# Editing a helical minibinder against tetratricopeptide repeat protein 21B-like

A protein surface that mixes nonpolar and charged side chains poses a double problem. A binder must shield the nonpolar groups from water without crowding them, while leaving each charge either solvated or paired. The helical site considered here is such a surface. It belongs to tetratricopeptide repeat protein 21B-like from Xenia sp. Carnegie-2017, and the sequence used may be one domain of that protein.

Target sequence: MASTDTLILGSINYYCRARFYTHLQNVCLQGLQKHGGDPVLTFWKAFGILMEDRVSEAIREFESIQESEEVVLCCLMALIYAHKKAQLIDKESVHELETRLKKIRTSVGENALYFAAMFLWHTVRHEKAREYVDRMLKMSNGSKEVF

Starting minibinder, 94 residues: SEEEEEEEEKNEKKFEKAIDKLIEKIQKGEIKTEKELEKAFEKLDKKFSLTPNHYMIIVIDILVLADNPDLEEFLQKLLLKMLKEMKKKEKKKS

A model of the two together, with the target as the first chain:
């Protein structure tokens, strides 16, 4: 039980770092077959959905587990991130979510903080990788040499 | 005891207000540099005797709520450092 959860968490971290979001979703789904309703597995599945730009689907998934103690903080953070990626940003929803985050931030446990930090780190890595690809595309369009 | 629980609740509320003030200063541009942020952390540490969890809460709040690009890279480095410390703690317990 605990060793199985450790192996799945290791796979989650690997697939997030490698940006293999379809594999991330699959490994979480496999874990959910054995541990139905596990909010941590559901969260990282939804993270994979979100990183594939299926924003509305990811929001529904995050909302389904947002009351769970272990993931309440990372879900709020993920919802804020997801709403900011939407085609039209609902600033009222973002403000409400930020207000909820302020209310709970000092009352969450260590596991909730760990998953929140993991979310931020993997989001940063995703954004940096996208920026790098964007710069490479601009450089290939402009044939200029830099000294 | 009830007195200990009441004191802890008051201390948590003071900590929450201090975080809100820090976030506001960063949003207004009153804290713009790594050195200024480090000094702010030092002041909070003196007042609240910050734990690693407190630092994590503050870094998360700044990254999510303040949205300040001048401090983003520094805070991301701090976040990574704190994640590594949490991983070390997990290995010792196992």
């Amino acid at each position: 039980m605990a060793s199985t959860d450790t192996l799945i968490l290791g796979s989650i971290n690997y697939y997030c770092r490698a940006r293999f979001y379809t594999h991330l979703q699959n490994v979480c789904l496999q874990g959910l077959q054995k541990h139905g309703g596990d909010p941590v597995l559901t969260f990282w599945k939804a993270f994979g959905i979100l990183m594939e730009d299926r924003v509305s689907e990811a929001i529904r998934e995050f909302e389904s587990i947002q009351e769970s103690e272990e993931v309440v903080l990372c879900c709020l953070m993920a919802l804020i991130y997801a709403h900011k990626k939407a085609q039209l940003i609902d600033k009222e929803s973002v403000h409400e979510l930020e207000t909820r985050l302020k209310k709970i931030r000092t009352s969450v446990g260590e596991n909730a903080l760990y998953f929140a930090a993991m979310f931020l780190w993997h989001t940063v890595r995703h954004e940096k990788a996208r920026e790098y690809v964007d710069r490479m595309l601009k450089m290939s369009n402009g044939s200029k040499e830099v000294f | 005891s009830e007195e200990e629980e009441e004191e802890e609740e008051k201390n948590e509320k003071k900590f929450e207000k201090a975080i809100d003030k820090l976030i506001e200063k960063i949003q207004k541009g009153e804290i713009k540099t790594e050195k200024e942020l480090e000094k702010a952390f030092e002041k909070l540490d003196k007042k609240f005797s910050l734990t690693p969890n407190h630092y994590m809460i503050i870094v998360i709040d700044i990254l999510v709520l303040a949205d300040n690009p001048d401090l983003e890279e520094f805070l991301q480095k701090l976040l990574l450092k704190m994640l590594k410390e949490m991983k070390k703690k997990e290995k010792k317990k196992s």

All structures and binding effects described here are computed predictions, and none has been measured. Each variant is made from, and compared with, the working design, meaning the best design up to that point.

## I57T

Replacing Ile57 in the binder's third helix with threonine gives a variant that ranks lower. The isoleucine lies against target Arg105, Thr106 and Leu113. With threonine, the model cannot place the binder reliably, so there are no new contacts to compare. A shorter, more polar side chain probably covers this patch poorly, and Ile57 stays.

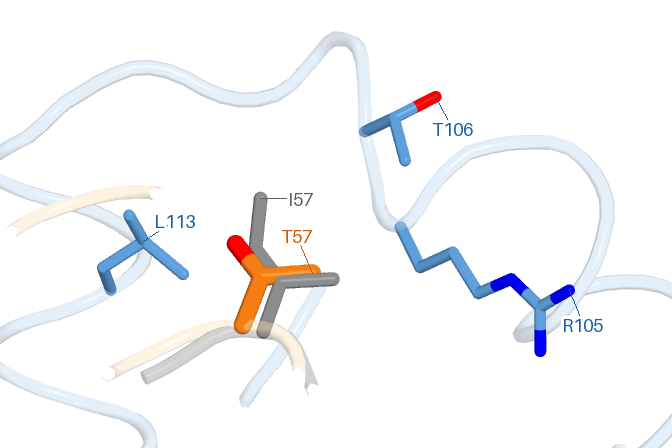
I57T beside target Arg105, Thr106 and Leu113, with the old side chain in gray, the new one in orange and target residues in blue. Here and below, any dashes link polar atoms that lie close in one sampled model; some don't hold up in repeat predictions, and the text doesn't count them.

## L65F

L65F, further along the third helix, is predicted to stabilize the complex. Leucine touches target Glu98 and Lys102, and phenylalanine keeps both while also reaching Leu101. Elsewhere, binder Glu12 and Glu72 gain contacts with target Thr106 and Val124, respectively, and binder Ile19 loses its packing against Arg105. The broader ring plausibly covers more nonpolar surface, including the carbon stems of its charged neighbors. Phe65 enters the working design.

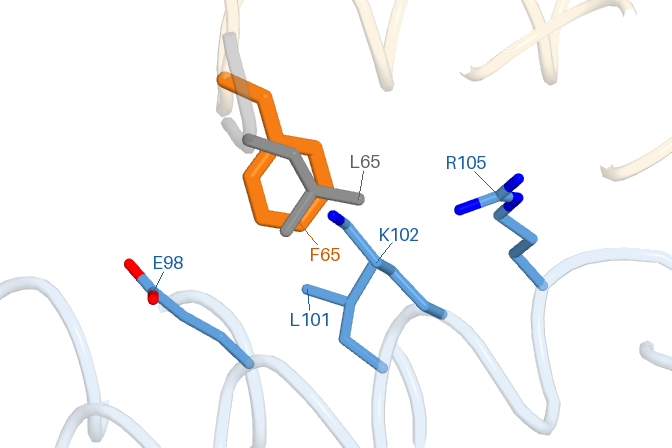
L65F with target Glu98, Leu101, Lys102 and Arg105.

## Q76A

With Q76A in its fourth helix, the design is more likely to bind, by the model. Glutamine contacts target Trp121, Val124 and Lys128, whereas alanine retains only Trp121. Binder Glu72 meanwhile forms a salt bridge with Lys128. The gain could reflect that pairing, or the removal of a polar side chain that is awkward to accommodate between helices. Ala76 is carried forward.

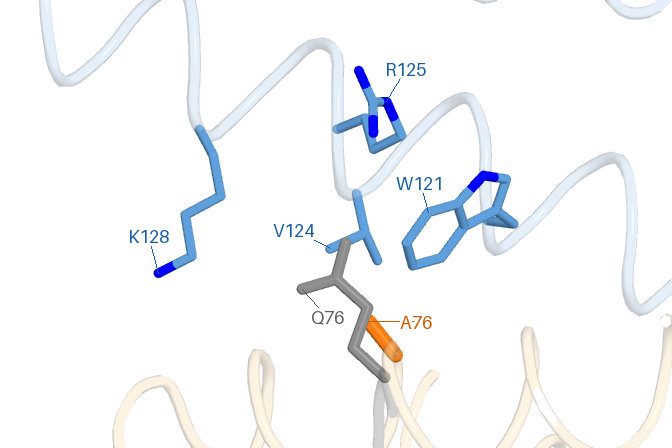
Q76A with target Trp121, Val124, Arg125 and Lys128.

## L83M

The L83M variant, also altered in the fourth helix, ranks higher and becomes the working design. Both side chains meet target Tyr114, Ala117 and Met118, and binder Lys87 gains a contact with Tyr114. Since position 83 keeps the same partners, the benefit may lie in fit: unbranched methionine can adopt shapes unavailable to leucine.

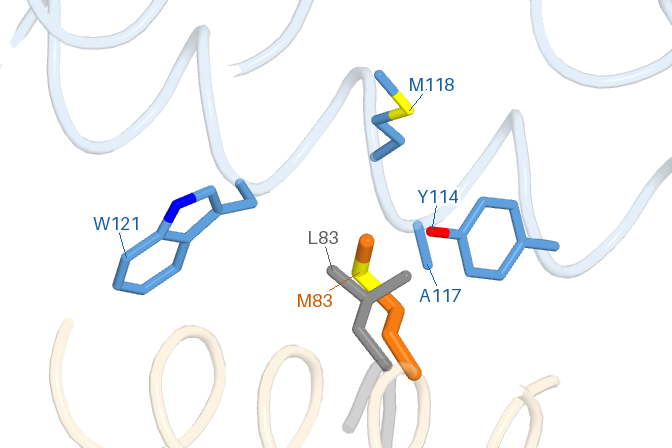
L83M with target Tyr114, Ala117, Met118 and Trp121.

## E72V

E72V, early in the fourth helix, leaves the ranking about the same. Valine preserves the contact with target Val124 but gives up the salt bridge to Lys128. That bridge therefore seems to contribute little net benefit, as is common when water competes for both charges. The working design keeps Glu72.

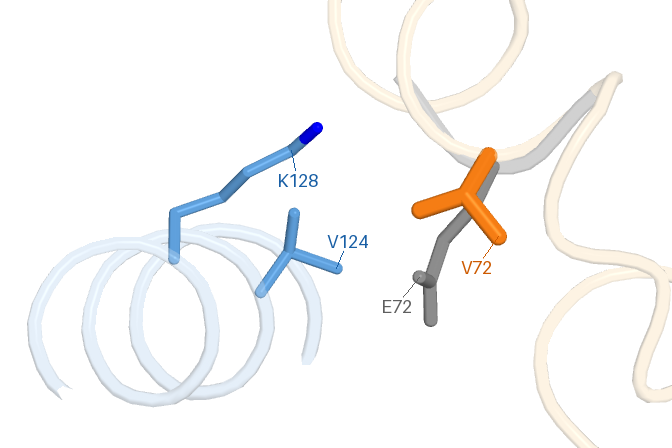
E72V with target Val124 and Lys128.

## I60V

Shortening Ile60 in the binder's third helix to valine is predicted to destabilize the complex. Either residue touches target Met77 and Leu120, so the contacts alone do not explain the loss. Valine has one carbon fewer and may fill the space between these nonpolar partners less completely. Ile60 is retained.

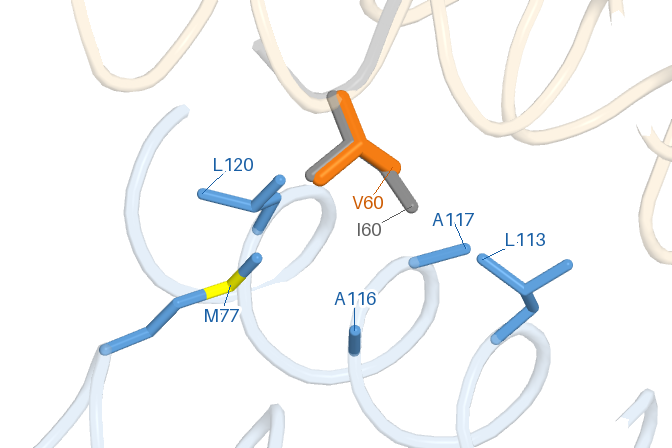
I60V with target Met77, Leu113, Ala116, Ala117 and Leu120.

## F65T

By the model, F65T makes the design less likely to bind. The phenylalanine on the third helix spans target Glu98, Leu101 and Lys102, while threonine maintains no contact with the target. Taken with L65F, this suggests that the position rewards nonpolar bulk and reach. Phe65 remains.

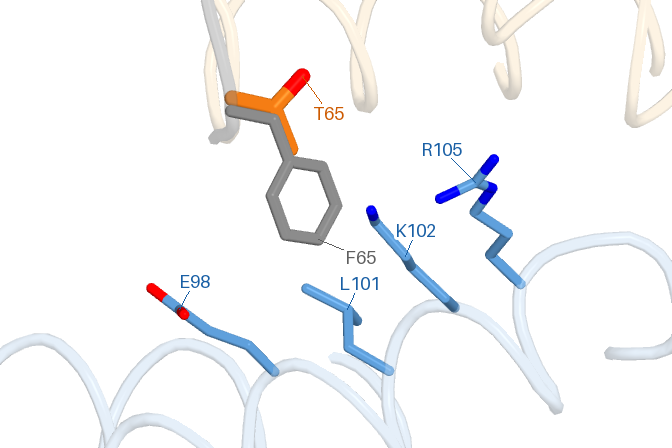
F65T with target Glu98, Leu101, Lys102 and Arg105.

## D70E/E72V/K88E

Combining D70E/E72V/K88E in the fourth helix has no clear effect on the ranking. Binder positions 70 and 88 form no lasting target contacts before or after, and Val72 again keeps target Val124 while losing the bridge to Lys128. The result agrees with E72V alone, and none of these edits is adopted.

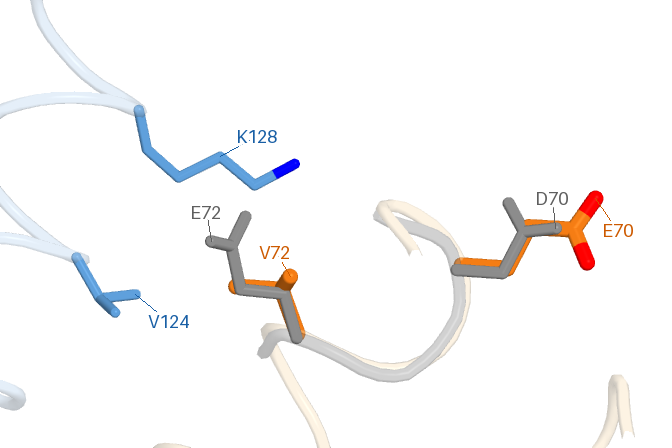
E72V and D70E with target Val124 and Lys128.

## K87L

The K87L variant, edited late in the fourth helix, is about as likely to bind as the working design, by the model. Leucine keeps lysine's contact with target Tyr114 and adds one with Met1. Lysine's carbon chain may already serve adequately against the ring, and an added contact need not bring an advantage. Lys87 stays.

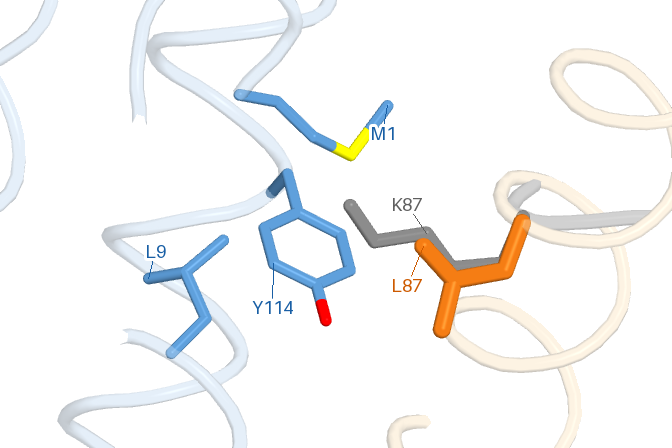
K87L with target Met1, Leu9 and Tyr114.

## A76Q

Restoring glutamine with A76Q yields a variant that ranks lower. In this comparison both residues touch target Trp121 and Val124, but with glutamine, binder Leu79 loses contact with target Leu120. The larger side chain may hold the fourth helix away from the target. Alanine is now favored in both directions, and given the neutral E72V result, its small size is a likelier reason than the salt bridge. Ala76 is kept.

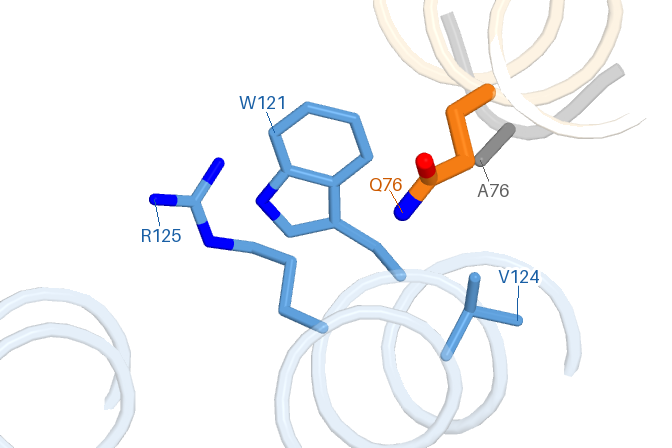
A76Q with target Trp121, Val124 and Arg125.

## E90N

Near the binder's C-terminus, E90N is predicted to leave the stability of the complex essentially unchanged. Glutamate only grazes target Asn111, and asparagine only grazes Glu110. The position appears too peripheral for this change of charge to matter, and Glu90 remains.

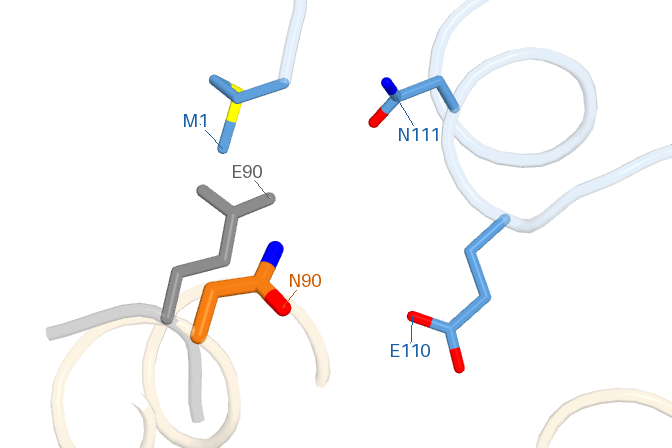
E90N with target Met1, Glu110 and Asn111.

## D61R

D61R, in the third helix, is predicted to destabilize the complex greatly. Aspartate rests against target Arg105 and forms a salt bridge with it, whereas arginine merely brushes Lys102. The binder's first helix also loses interactions: the Glu12 hydrogen bond and Phe15 contact with target Thr106, and the Glu16 backbone hydrogen bond with Arg105.

New contacts from binder His54 to target Thr106 and from binder Val64 to target Leu101 do not compensate. Placing a long, positive side chain beside Arg105 probably replaces attraction with repulsion and disturbs the surrounding interface. Asp61 is retained.

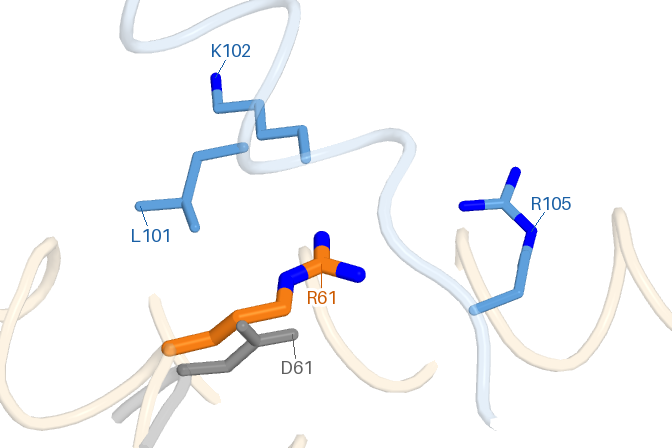
D61R with target Leu101, Lys102 and Arg105.

## I19M/Q27E/K93R

The variant carrying I19M/Q27E/K93R ranks higher. In the first helix, Met19 settles against target Arg105, which isoleucine scarcely reaches, while position 27 has no stable target contact in either form. At the end of the fourth helix, Arg93 makes a marginal contact with target Glu110. The backbone hydrogen bond between binder Glu16 and Arg105 is lost.

Methionine's reach is one plausible cause, but no variant separates it from the other edits. All three pass into the working design.

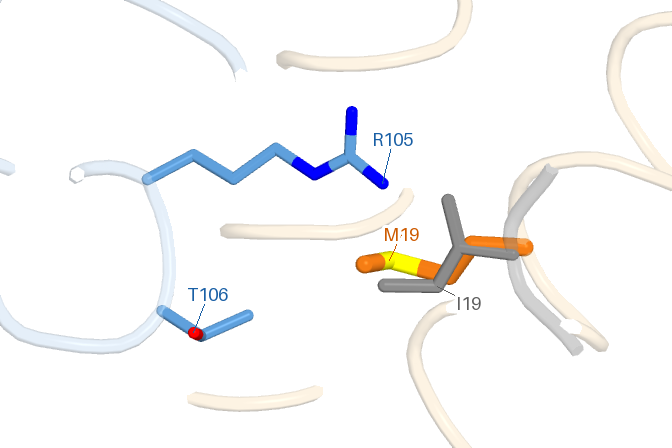
I19M with target Arg105 and Thr106.

## E73P

E73P ranks about level with the working design. Glutamate skims target Arg125, and proline has no persistent target partner. Binder Leu79 gains contact with target Trp121, while binder Glu72 loses its bridge to Lys128 and binder Ala76 its contact with Val124. Proline usually disrupts helices, but may be tolerated here because it falls near the start of the fourth. Glu73 stays.

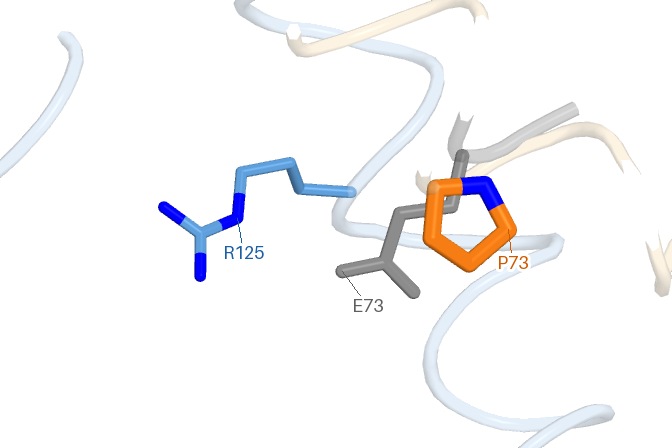
E73P with target Arg125.

## M56Y/I60W/E73Y

With M56Y/I60W/E73Y, the design is far less likely to bind, by the model. Beforehand, binder Met56 contacts target Leu113 and Ala117, binder Ile60 contacts Met77 and Leu120, and binder Glu73 lies at the fringe near Arg125. Afterwards, no dependable arrangement of the complex emerges. Large rings on successive turns of the third helix may overfill the interface, although no single edit can be blamed. The set is not carried forward.

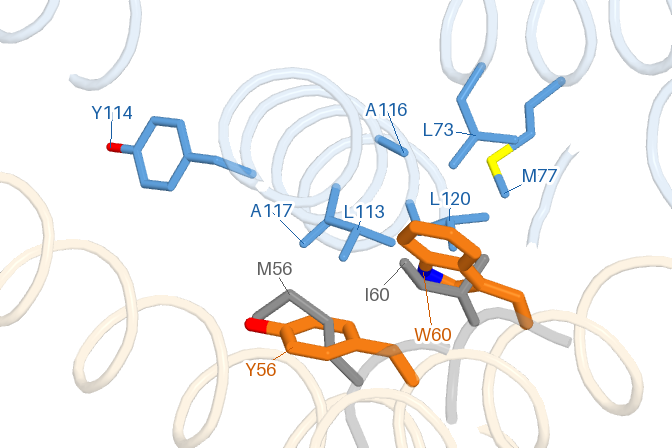
I60W and M56Y with target residues including Leu73, Met77, Leu113, Ala117 and Leu120.

## M56I

Exchanging Met56 in the binder's third helix for isoleucine is predicted to stabilize the complex. Its target partners remain Leu113 and Ala117, but the surrounding contacts shift. Binder Ile60 and Val64 reach target Leu101, and binder Met83 reaches Trp121. Binder Phe15, Val64 and Ala76 lose packing against target Thr106, Leu120 and Trp121, respectively. The compact, less flexible isoleucine may let the helices seat more favorably. Ile56 joins the working design.

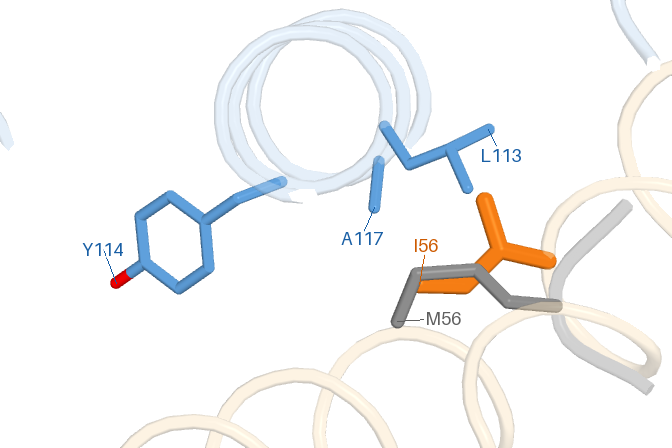
M56I with target Leu113, Tyr114 and Ala117.

## I19M/Q27E/M56I/L65F/Q76A/L83M/K93R

The best design overall carries I19M/Q27E/M56I/L65F/Q76A/L83M/K93R. It ranks far higher than the starting design, and its interface is predicted with confidence.

Final sequence: SEEEEEEEEKNEKKFEKAMDKLIEKIEKGEIKTEKELEKAFEKLDKKFSLTPNHYIIIVIDILVFADNPDLEEFLAKLLLKMMKEMKKKEKKRS

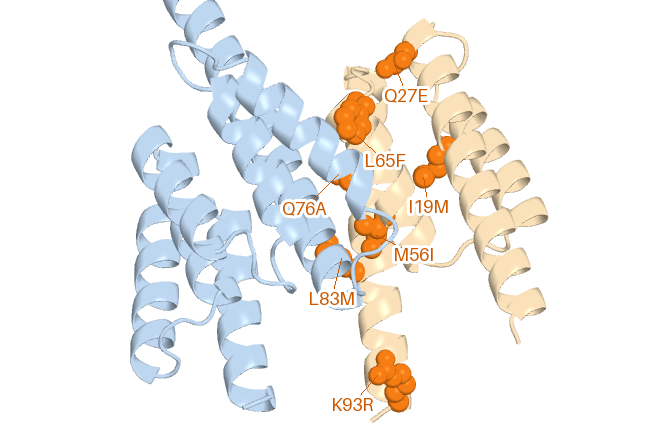
The whole final complex, with the target in pale blue, the binder in pale orange and the side chains that differ from the start as orange spheres.

## What this target wants from a binder

The predictions favor a closely fitted nonpolar face on the binder's third helix. Isoleucine suits position 56 against target Leu113 and Ala117, position 57 against Arg105, Thr106 and Leu113, and position 60 against Leu73, Met77, Leu101 and Leu120. Binder Leu63 and Val64 extend this face. At position 65, phenylalanine spans target Glu98, Leu101 and Lys102 and is preferred to both leucine and threonine.

On the fourth helix, they favor small alanine at position 76, beside target Trp121 and Val124, and flexible methionine at position 83, among Tyr114, Ala117, Met118 and Trp121. Binder Leu79 and Leu80 supply nonpolar contacts in between, though neither is varied.

Among charged interactions, the pairing of binder Asp61 with target Arg105 has the clearest support. The final model also links binder Glu16 to target Thr106 and binder Asp20 to target Lys102, but no edit tests these directly. The substitutions tried at binder positions 72, 87 and 90 make little difference.

The predictions argue against reversing the charge at position 61, placing threonine at 57 or 65, shortening Ile60, or returning glutamine to 76. Large aromatic residues at 56 and 60 together are also suspect, although they are tested only alongside E73Y. Overall, the model favors nonpolar side chains sized to each patch, with an acidic partner kept beside target Arg105.